Student: The target is a PqqD family protein from a Bdellovibrionales bacterium: MWKQHKDVVTQENKEGAFLLHMQTGVYFGLDEVGKIIWSQLKNSCNTKDIYEFIASSYNIPIHQAKSDTLEFIQHLQENELIVEEL

The starting nanobody, numbered sequentially, is: EVQLAESGGGLVEPGGSLRLSCAASGRVDDVDSNGWGRQAPGKQRELVATIDTEGNINYVDSVKGRFTISRDNAKNTVYLQMNSLKPEDTAVYYCNAIVELTDFMTRYSWGQGTQVTVSS

This is the structural model for those sequences.
């Protein structure tokens, strides 16, 4: 299960979101799809629920949604934007 | 990650020139574009110039014809040549590195900044 890091500040707009990690000082830009995935992580969420939601929302094959979501989650983790919860 | 270090700022008279340098280290091969921004006292930071890996360059109107951005890929260094400097160019100048991590997410890295002061 993954959840947004407590020290990440989010500013949303209709086109996406900007993230600031208060401890690292690094900024991130998310497009509309990235914002939607990020919003699912406001509460603890498993990766399967996320990519199933993306596949149905964008009418794409589940294996492509899984690949895209796993890649995105990996980048969020590598940049300390999310934390793992049991 | 990419670390950025600016240098070359200083005090210069109106009409003078300065050349700013931005040395990049770390995962520099991931960088998709570089740029320079500036922040004057009491104002918001504004982007001034950008250059991407294909060599496409953009400037804001207030500096067109006076500033030139360039990149030396062998040195992982980005330059901003500033000519015909005016008092309103006085600001802290920051370089940035833009990394497109996925189709959905972009990382922005900024340096610590270098002061440019234009006064008589």
């Amino acid at each position: 299960m993954w959840k947004q890091h407590k020290d990440v500040v989010t500013q949303e707009n209709k086109e996406g979101a900007f993230l600031l990690h208060m401890q690292t000082g690094v900024y991130f830009g998310l497009d509309e799809v990235g914002k939607i995935i990020w919003s699912q992580l406001k509460n603890s969420c498993n990766t399967k629920d996320i990519y199933e939601f993306i596949a149905s929302s964008y009418n794409i094959p589940i294996h492509q949604a899984k690949s895209d979501t796993l890649e995105f989650i990996q980048h969020l983790q590598e940049n300390e934007l999310i934390v793992e919860e049991l | 990650e990419v670390q950025l270090a600016e240098s070359g700022g200083g005090l210069v008279e109106p009409g003078g020139s300065l050349r700013l340098s931005c040395a990049a280290s770390g995962r520099v091969d991931d960088v998709d574009s570089n740029g320079w921004g500036r922040q004057a006292p009491g104002k918001q930071r504004e982007l001034v110039a950008t250059i991407d890996t294909e060599g496409n360059i953009n400037y804001v109107d207030s500096v067109k014809g006076r500033f030139t951005i360039s990149r030396d890929n062998a040195k992982n260094t980005v330059y901003l040549q500033m000519n015909s400097l005016k008092p309103e160019d006085t600001a802290v100048y920051y370089c940035n590195a833009i990394v497109e991590l996925t189709d959905f997410m972009t990382r922005y890295s900024w340096g610590q900044g270098t002061q440019v002061t234009v006064s008589s």

Tutor: Every structure and every effect on binding here is a computer prediction, not a measurement.

Student: What does T102S/F104Y do in the binder's CDR3 loop?

Tutor: It scores about level with the start, which remains the running best. Tyr104 keeps phenylalanine's place against the target's Asp31, Val33, Ile37, Asp68 and Phe72, adding contact with Gly34 and a hydrogen bond to Asp68. Ser102 loses threonine's packing on the target's Glu71 and His75, so gain and loss may cancel.

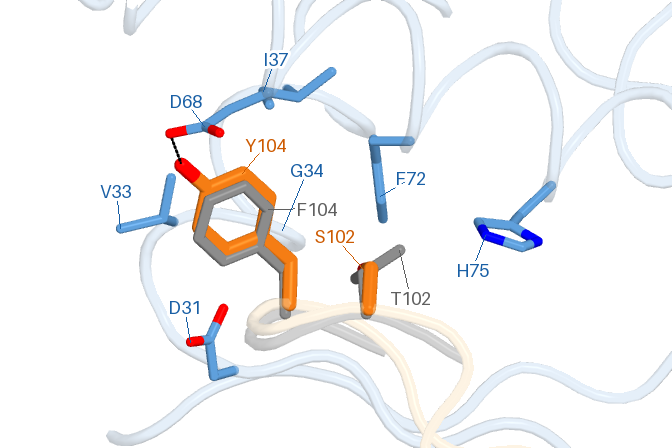
T102S/F104Y near Asp68, Phe72 and His75, with old side chains gray, new ones orange and target residues blue. Throughout, dashed lines are the polar contacts of just the one model drawn; only those that persist from model to model count as bonds in the text.

Student: And T102Y/R107N?

Tutor: The modelled interface deteriorates sharply, and the binder cannot be placed reliably. Arg107 had lain against the target's Val26 and Phe28 and hydrogen-bonded to Asn79. Asparagine may be too short for that, or tyrosine too bulky at 102.

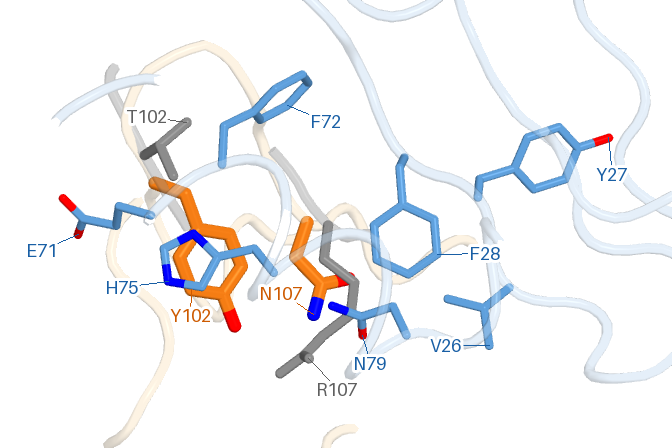
T102Y/R107N with the target's Val26, Phe28, His75 and Asn79.

Student: What about R107K/Y108D?

Tutor: The modelled interaction gets much stronger, making this the running best. Lys107 keeps arginine's contacts. Asp108 retains the packing and backbone hydrogen bond with the target's Tyr27 but leaves Phe28. The binder's Thr106 gains a hydrogen bond to the backbone of the target's Gly29. The loop may sit better along that strand, though neither change can be credited alone.

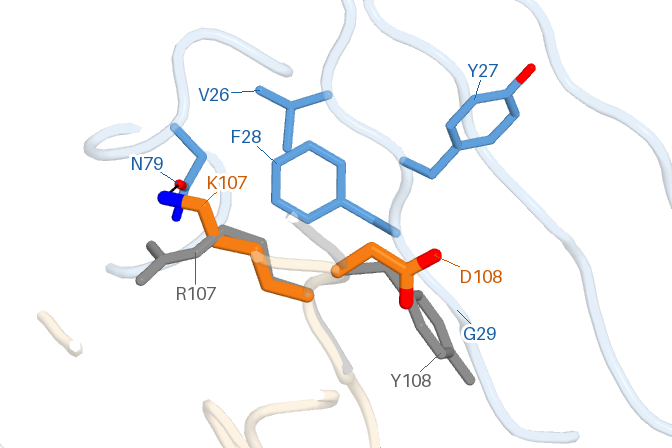
R107K/Y108D beside the target's Val26, Tyr27, Phe28 and Asn79.

Student: How does L101N/T106I fare?

Tutor: It scores far below the running best, with no dependable binding position. Leu101 had rested on the target's Phe28 and His75, and Thr106 had bonded to Gly29. Losing leucine's greasy surface or threonine's hydroxyl could be responsible.

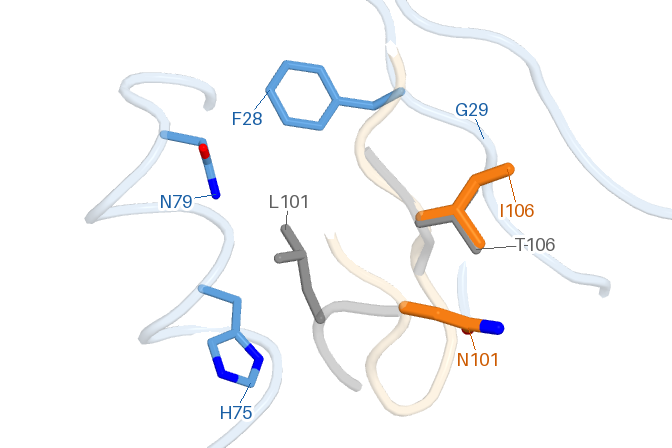
L101N/T106I near the target's Phe28, Gly29 and His75.

Student: What happens with F104Y/D108N?

Tutor: The modelled interaction gets weaker. Tyr104 bonds to the target's Asp68 but loses contact with Gly34, while Asn108 meets Tyr27 as aspartate did. Removing the negative charge may matter, but the contacts do not settle it.

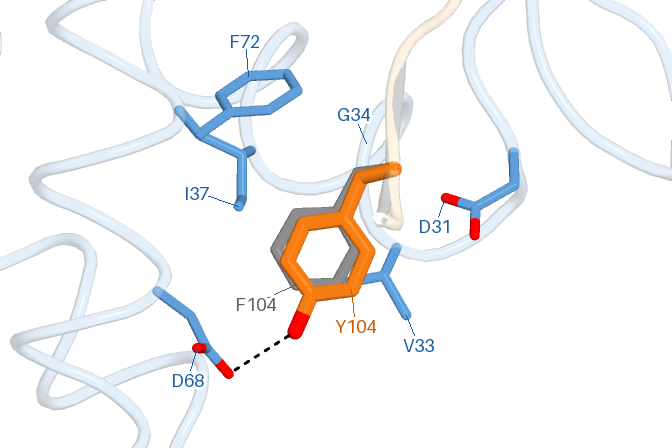
F104Y among the target's Asp31, Gly34, Asp68 and Phe72.

Student: And K107R/D108T?

Tutor: The modelled interface deteriorates badly. Arg107 makes the same contacts as lysine. Thr108 keeps the backbone bond to the target's Tyr27 but stops packing against it, and the binder's Trp110 now touches that ring. Together the changes may seat this end of the loop less well.

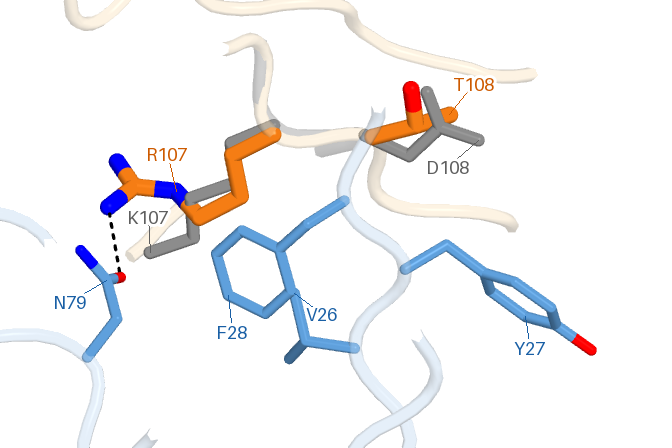
K107R/D108T by the target's Val26, Tyr27, Phe28 and Asn79.

Student: What does D103H/K107I do?

Tutor: It falls far below the running best. His103, like aspartate, only grazes the target. Ile107 keeps contact with the target's Phe28 but loses Val26 and the bond to Asn79. A shorter side chain with no polar tip probably cannot do lysine's job.

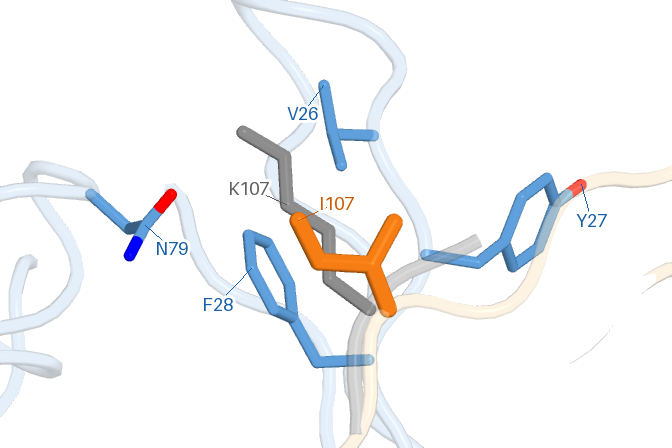
K107I near the target's Val26, Phe28 and Asn79.

Student: How about F104Y/K107R?

Tutor: The modelled interaction weakens. Tyr104 again gains the target's Asp68 as a hydrogen-bond partner and loses Gly34, while the binder's Met105 trades contact with the target's Phe28 for His75. Arg107 keeps lysine's partners, so the contacts offer no clear cause.

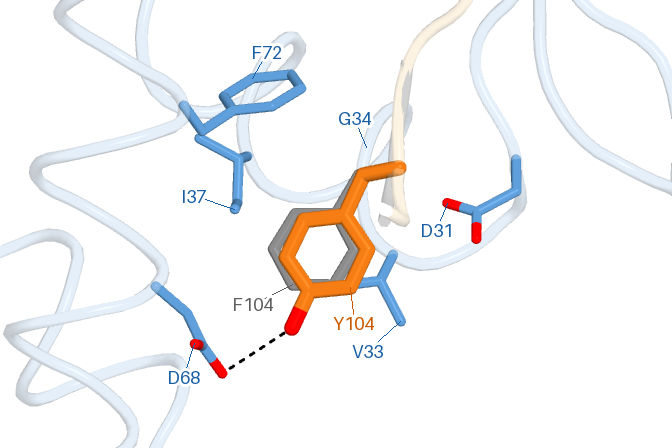
F104Y with the target's Val33, Gly34, Asp68 and Phe72.

Student: And E100R/F104Y?

Tutor: The modelled interface improves, and this becomes the running best. Tyr104 bonds to the target's Asp68 while keeping all of phenylalanine's contacts, including Gly34. Neither Glu100 nor Arg100 touches the target consistently. Because tyrosine brought no net gain in earlier pairings, arginine may help indirectly, perhaps through charge or loop shape.

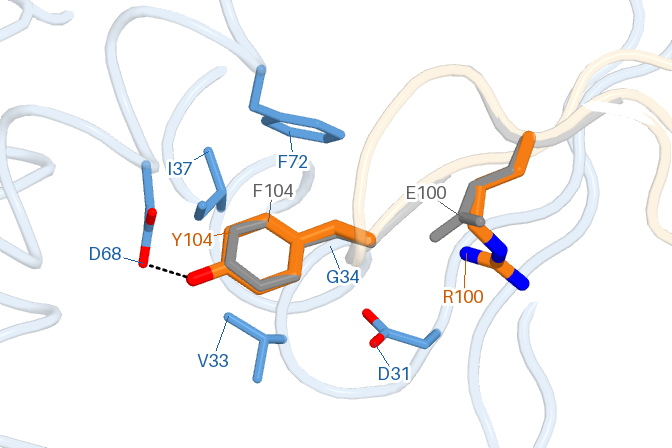
E100R/F104Y with the target's Asp31, Gly34, Asp68 and Phe72.

Student: What comes of D103I/D108E?

Tutor: It scores above the running best and replaces it. Asp103 only brushed the target's Asp31, whereas Ile103 packs against Asp68. Removing a negative charge near those acidic residues plausibly helps. Glu108 keeps aspartate's charge and its contacts with the target's Tyr27, and its share of the gain is unknown.

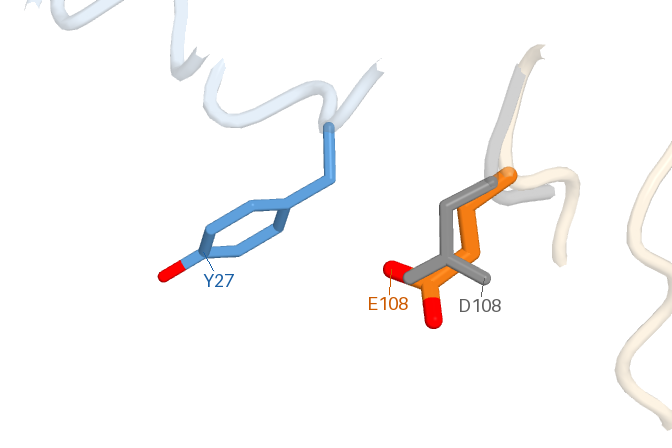
D108E beside the target's Tyr27.

Student: What about Y104R/K107Y?

Tutor: The modelled interaction gets much weaker. Arg104 forms salt bridges with the target's Asp31 and Asp68 but loses Ile37, and Tyr107 gives up Val26 and Asn79. The binder's Thr106 also loses its extra bond to the target's Gly29. The salt bridges apparently cannot offset these losses.

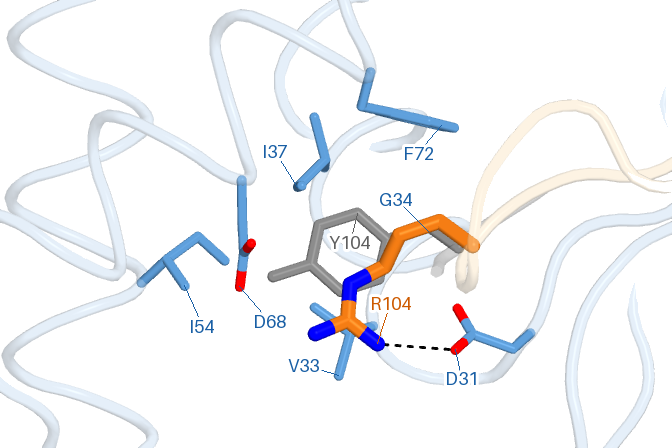
Y104R among the target's Asp31, Ile37, Asp68 and Phe72.

Student: And I103V/Y104P?

Tutor: The modelled interface deteriorates. Val103 no longer packs on the target's Asp68. Pro104 keeps the backbone bond to Asp31, but of tyrosine's broad packing only Phe72 remains. The smaller side chains probably leave this patch underfilled.

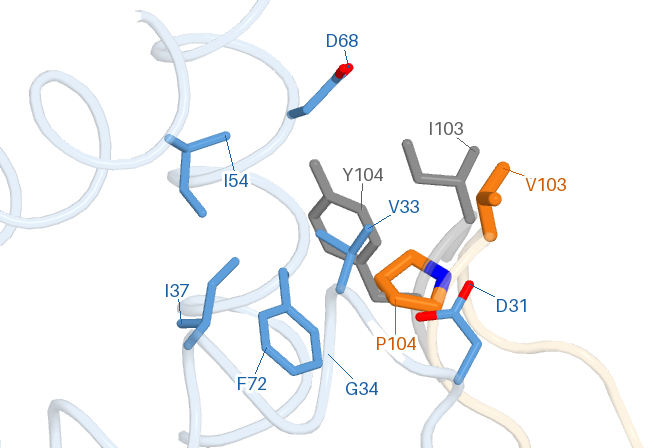
I103V/Y104P near the target's Asp31, Ile37, Asp68 and Phe72.

Student: How does T106V/E108F do?

Tutor: It scores below the running best. Phe108 spreads over the target's Phe18, Tyr27 and Phe28. Val106 keeps the backbone pairing with the target's Gly29 but has no hydroxyl for the extra bond, and the binder's Lys107 loses its bond to Asn79. Those polar links may be worth more than the added packing.

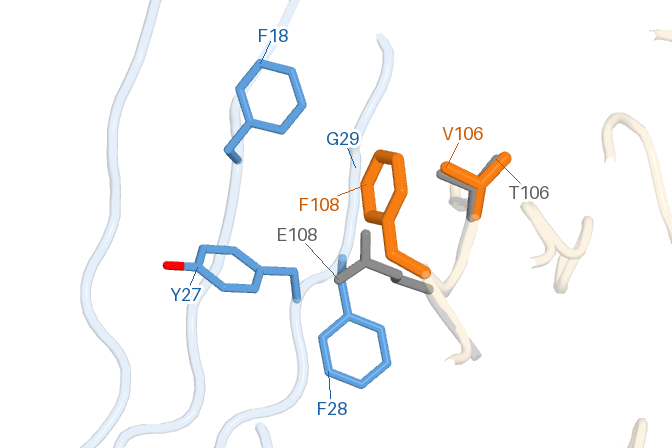
T106V/E108F by the target's Phe18, Tyr27, Phe28 and Gly29.

Student: What does L101Y/T102S give?

Tutor: A much weaker modelled interaction. Tyr101 keeps leucine's contact with the target's His75 and adds a hydrogen bond to Asn79. Ser102 bonds to His75 but leaves Glu71, which the binder's Ile103 now meets. The loop may be displaced, though the contacts alone do not explain so large a drop.

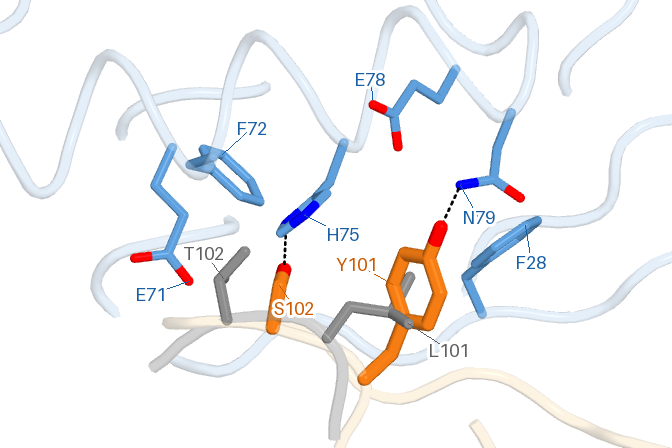
L101Y/T102S beside the target's Glu71, His75 and Asn79.

Student: And M105T/K107F?

Tutor: The modelled interface deteriorates severely, leaving the binder's placement uncertain. Met105 had nestled among the target's Leu30, Phe72, His75 and Leu76, a largely hydrophobic site that threonine is probably too short to fill. Phe107 also lacks lysine's means of bonding to the target's Asn79.

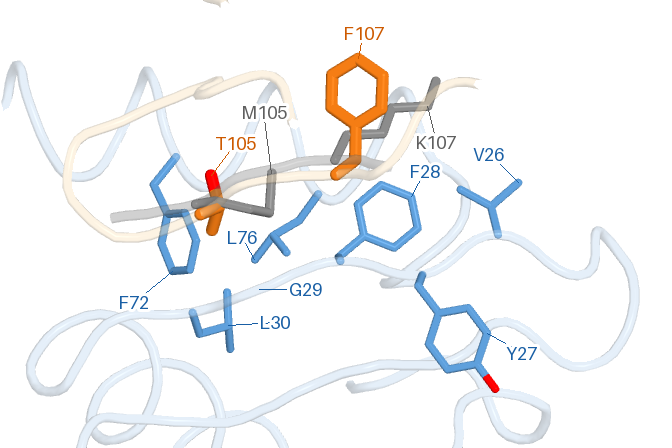
M105T/K107F overlaid on the earlier design's pose, near the target's Phe28, Leu30, Phe72 and Leu76.

Student: What about T106Y/K107Q?

Tutor: It scores far below the running best. Tyr106 packs on the target's Gly29 and Leu30 but loses threonine's extra hydrogen bond. Gln107 keeps only Phe28, and the binder's Glu108 loses its backbone bond to the target's Tyr27. This suggests the loop is lifting from the strand.

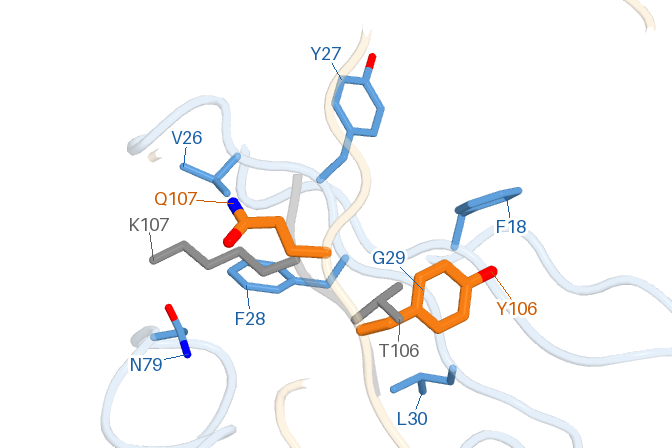
T106Y/K107Q with the target's Tyr27, Phe28, Gly29 and Leu30.

Student: How does L101Q/Y104A turn out?

Tutor: The modelled interaction weakens greatly. Gln101 stays on the target's His75 and adds a backbone hydrogen bond there. Ala104 keeps the backbone bond to the target's Asp31 but packs only on Phe72, and the binder's Met105 loses Leu76. The missing ring is a likely contributor.

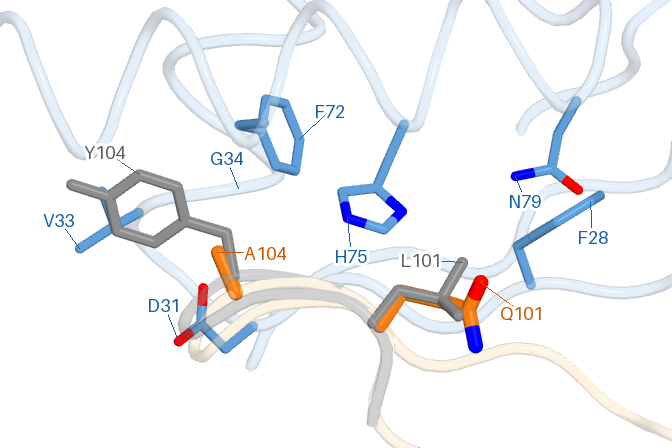
L101Q/Y104A near the target's Asp31, Phe72 and His75.

Student: And T102S/M105P?

Tutor: It scores far below the running best, with no trustworthy arrangement of the complex. Ser102 lacks the methyl group of the threonine that lay against the target's Glu71 and His75. Proline lacks methionine's reach toward Leu30 and Leu76, and it constrains the backbone, so it may well disrupt the fit.

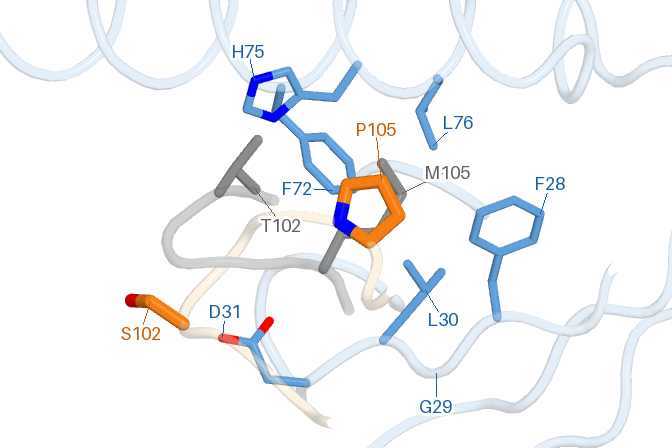
T102S/M105P by the target's Leu30, Phe72, His75 and Leu76.

Student: Which design is best overall, and what does this target want?

Tutor: The best carries E100R/D103I/F104Y/R107K/Y108E and scores far above the start, with a confidently predicted interface: EVQLAESGGGLVEPGGSLRLSCAASGRVDDVDSNGWGRQAPGKQRELVATIDTEGNINYVDSVKGRFTISRDNAKNTVYLQMNSLKPEDTAVYYCNAIVRLTIYMTKESWGQGTQVTVSS

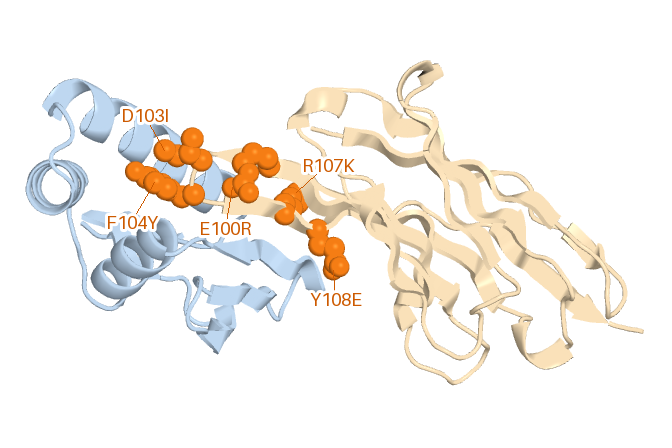
The final complex, with the target pale blue, the binder pale orange and side chains that differ from the start as orange spheres.

Tutor: The predictions favor a CDR3 whose backbone at 104, 106 and 108 bonds to the target's Asp31, Gly29 and Tyr27. They favor an aromatic ring at binder position 104, against the target's Val33, Ile37 and Phe72, and methionine at 105, reaching Leu30 and Leu76. Position 106 suits threonine with its hydroxyl, 107 suits lysine, long enough to cross the target's Val26 and Phe28 and bond to Asn79, and 108 suits an acidic residue.

The best design also keeps Leu101 and Thr102 against the target's His75, sets Ile103 against Asp68 and carries Arg100 without steady contact. Because the changes came in pairs, these individual preferences are inferences. The predictions argue against shrinking 104 or 105, removing threonine's hydroxyl at 106 or the positive charge at 107, and counting on a new hydrogen bond or salt bridge to make up for a disturbed fit.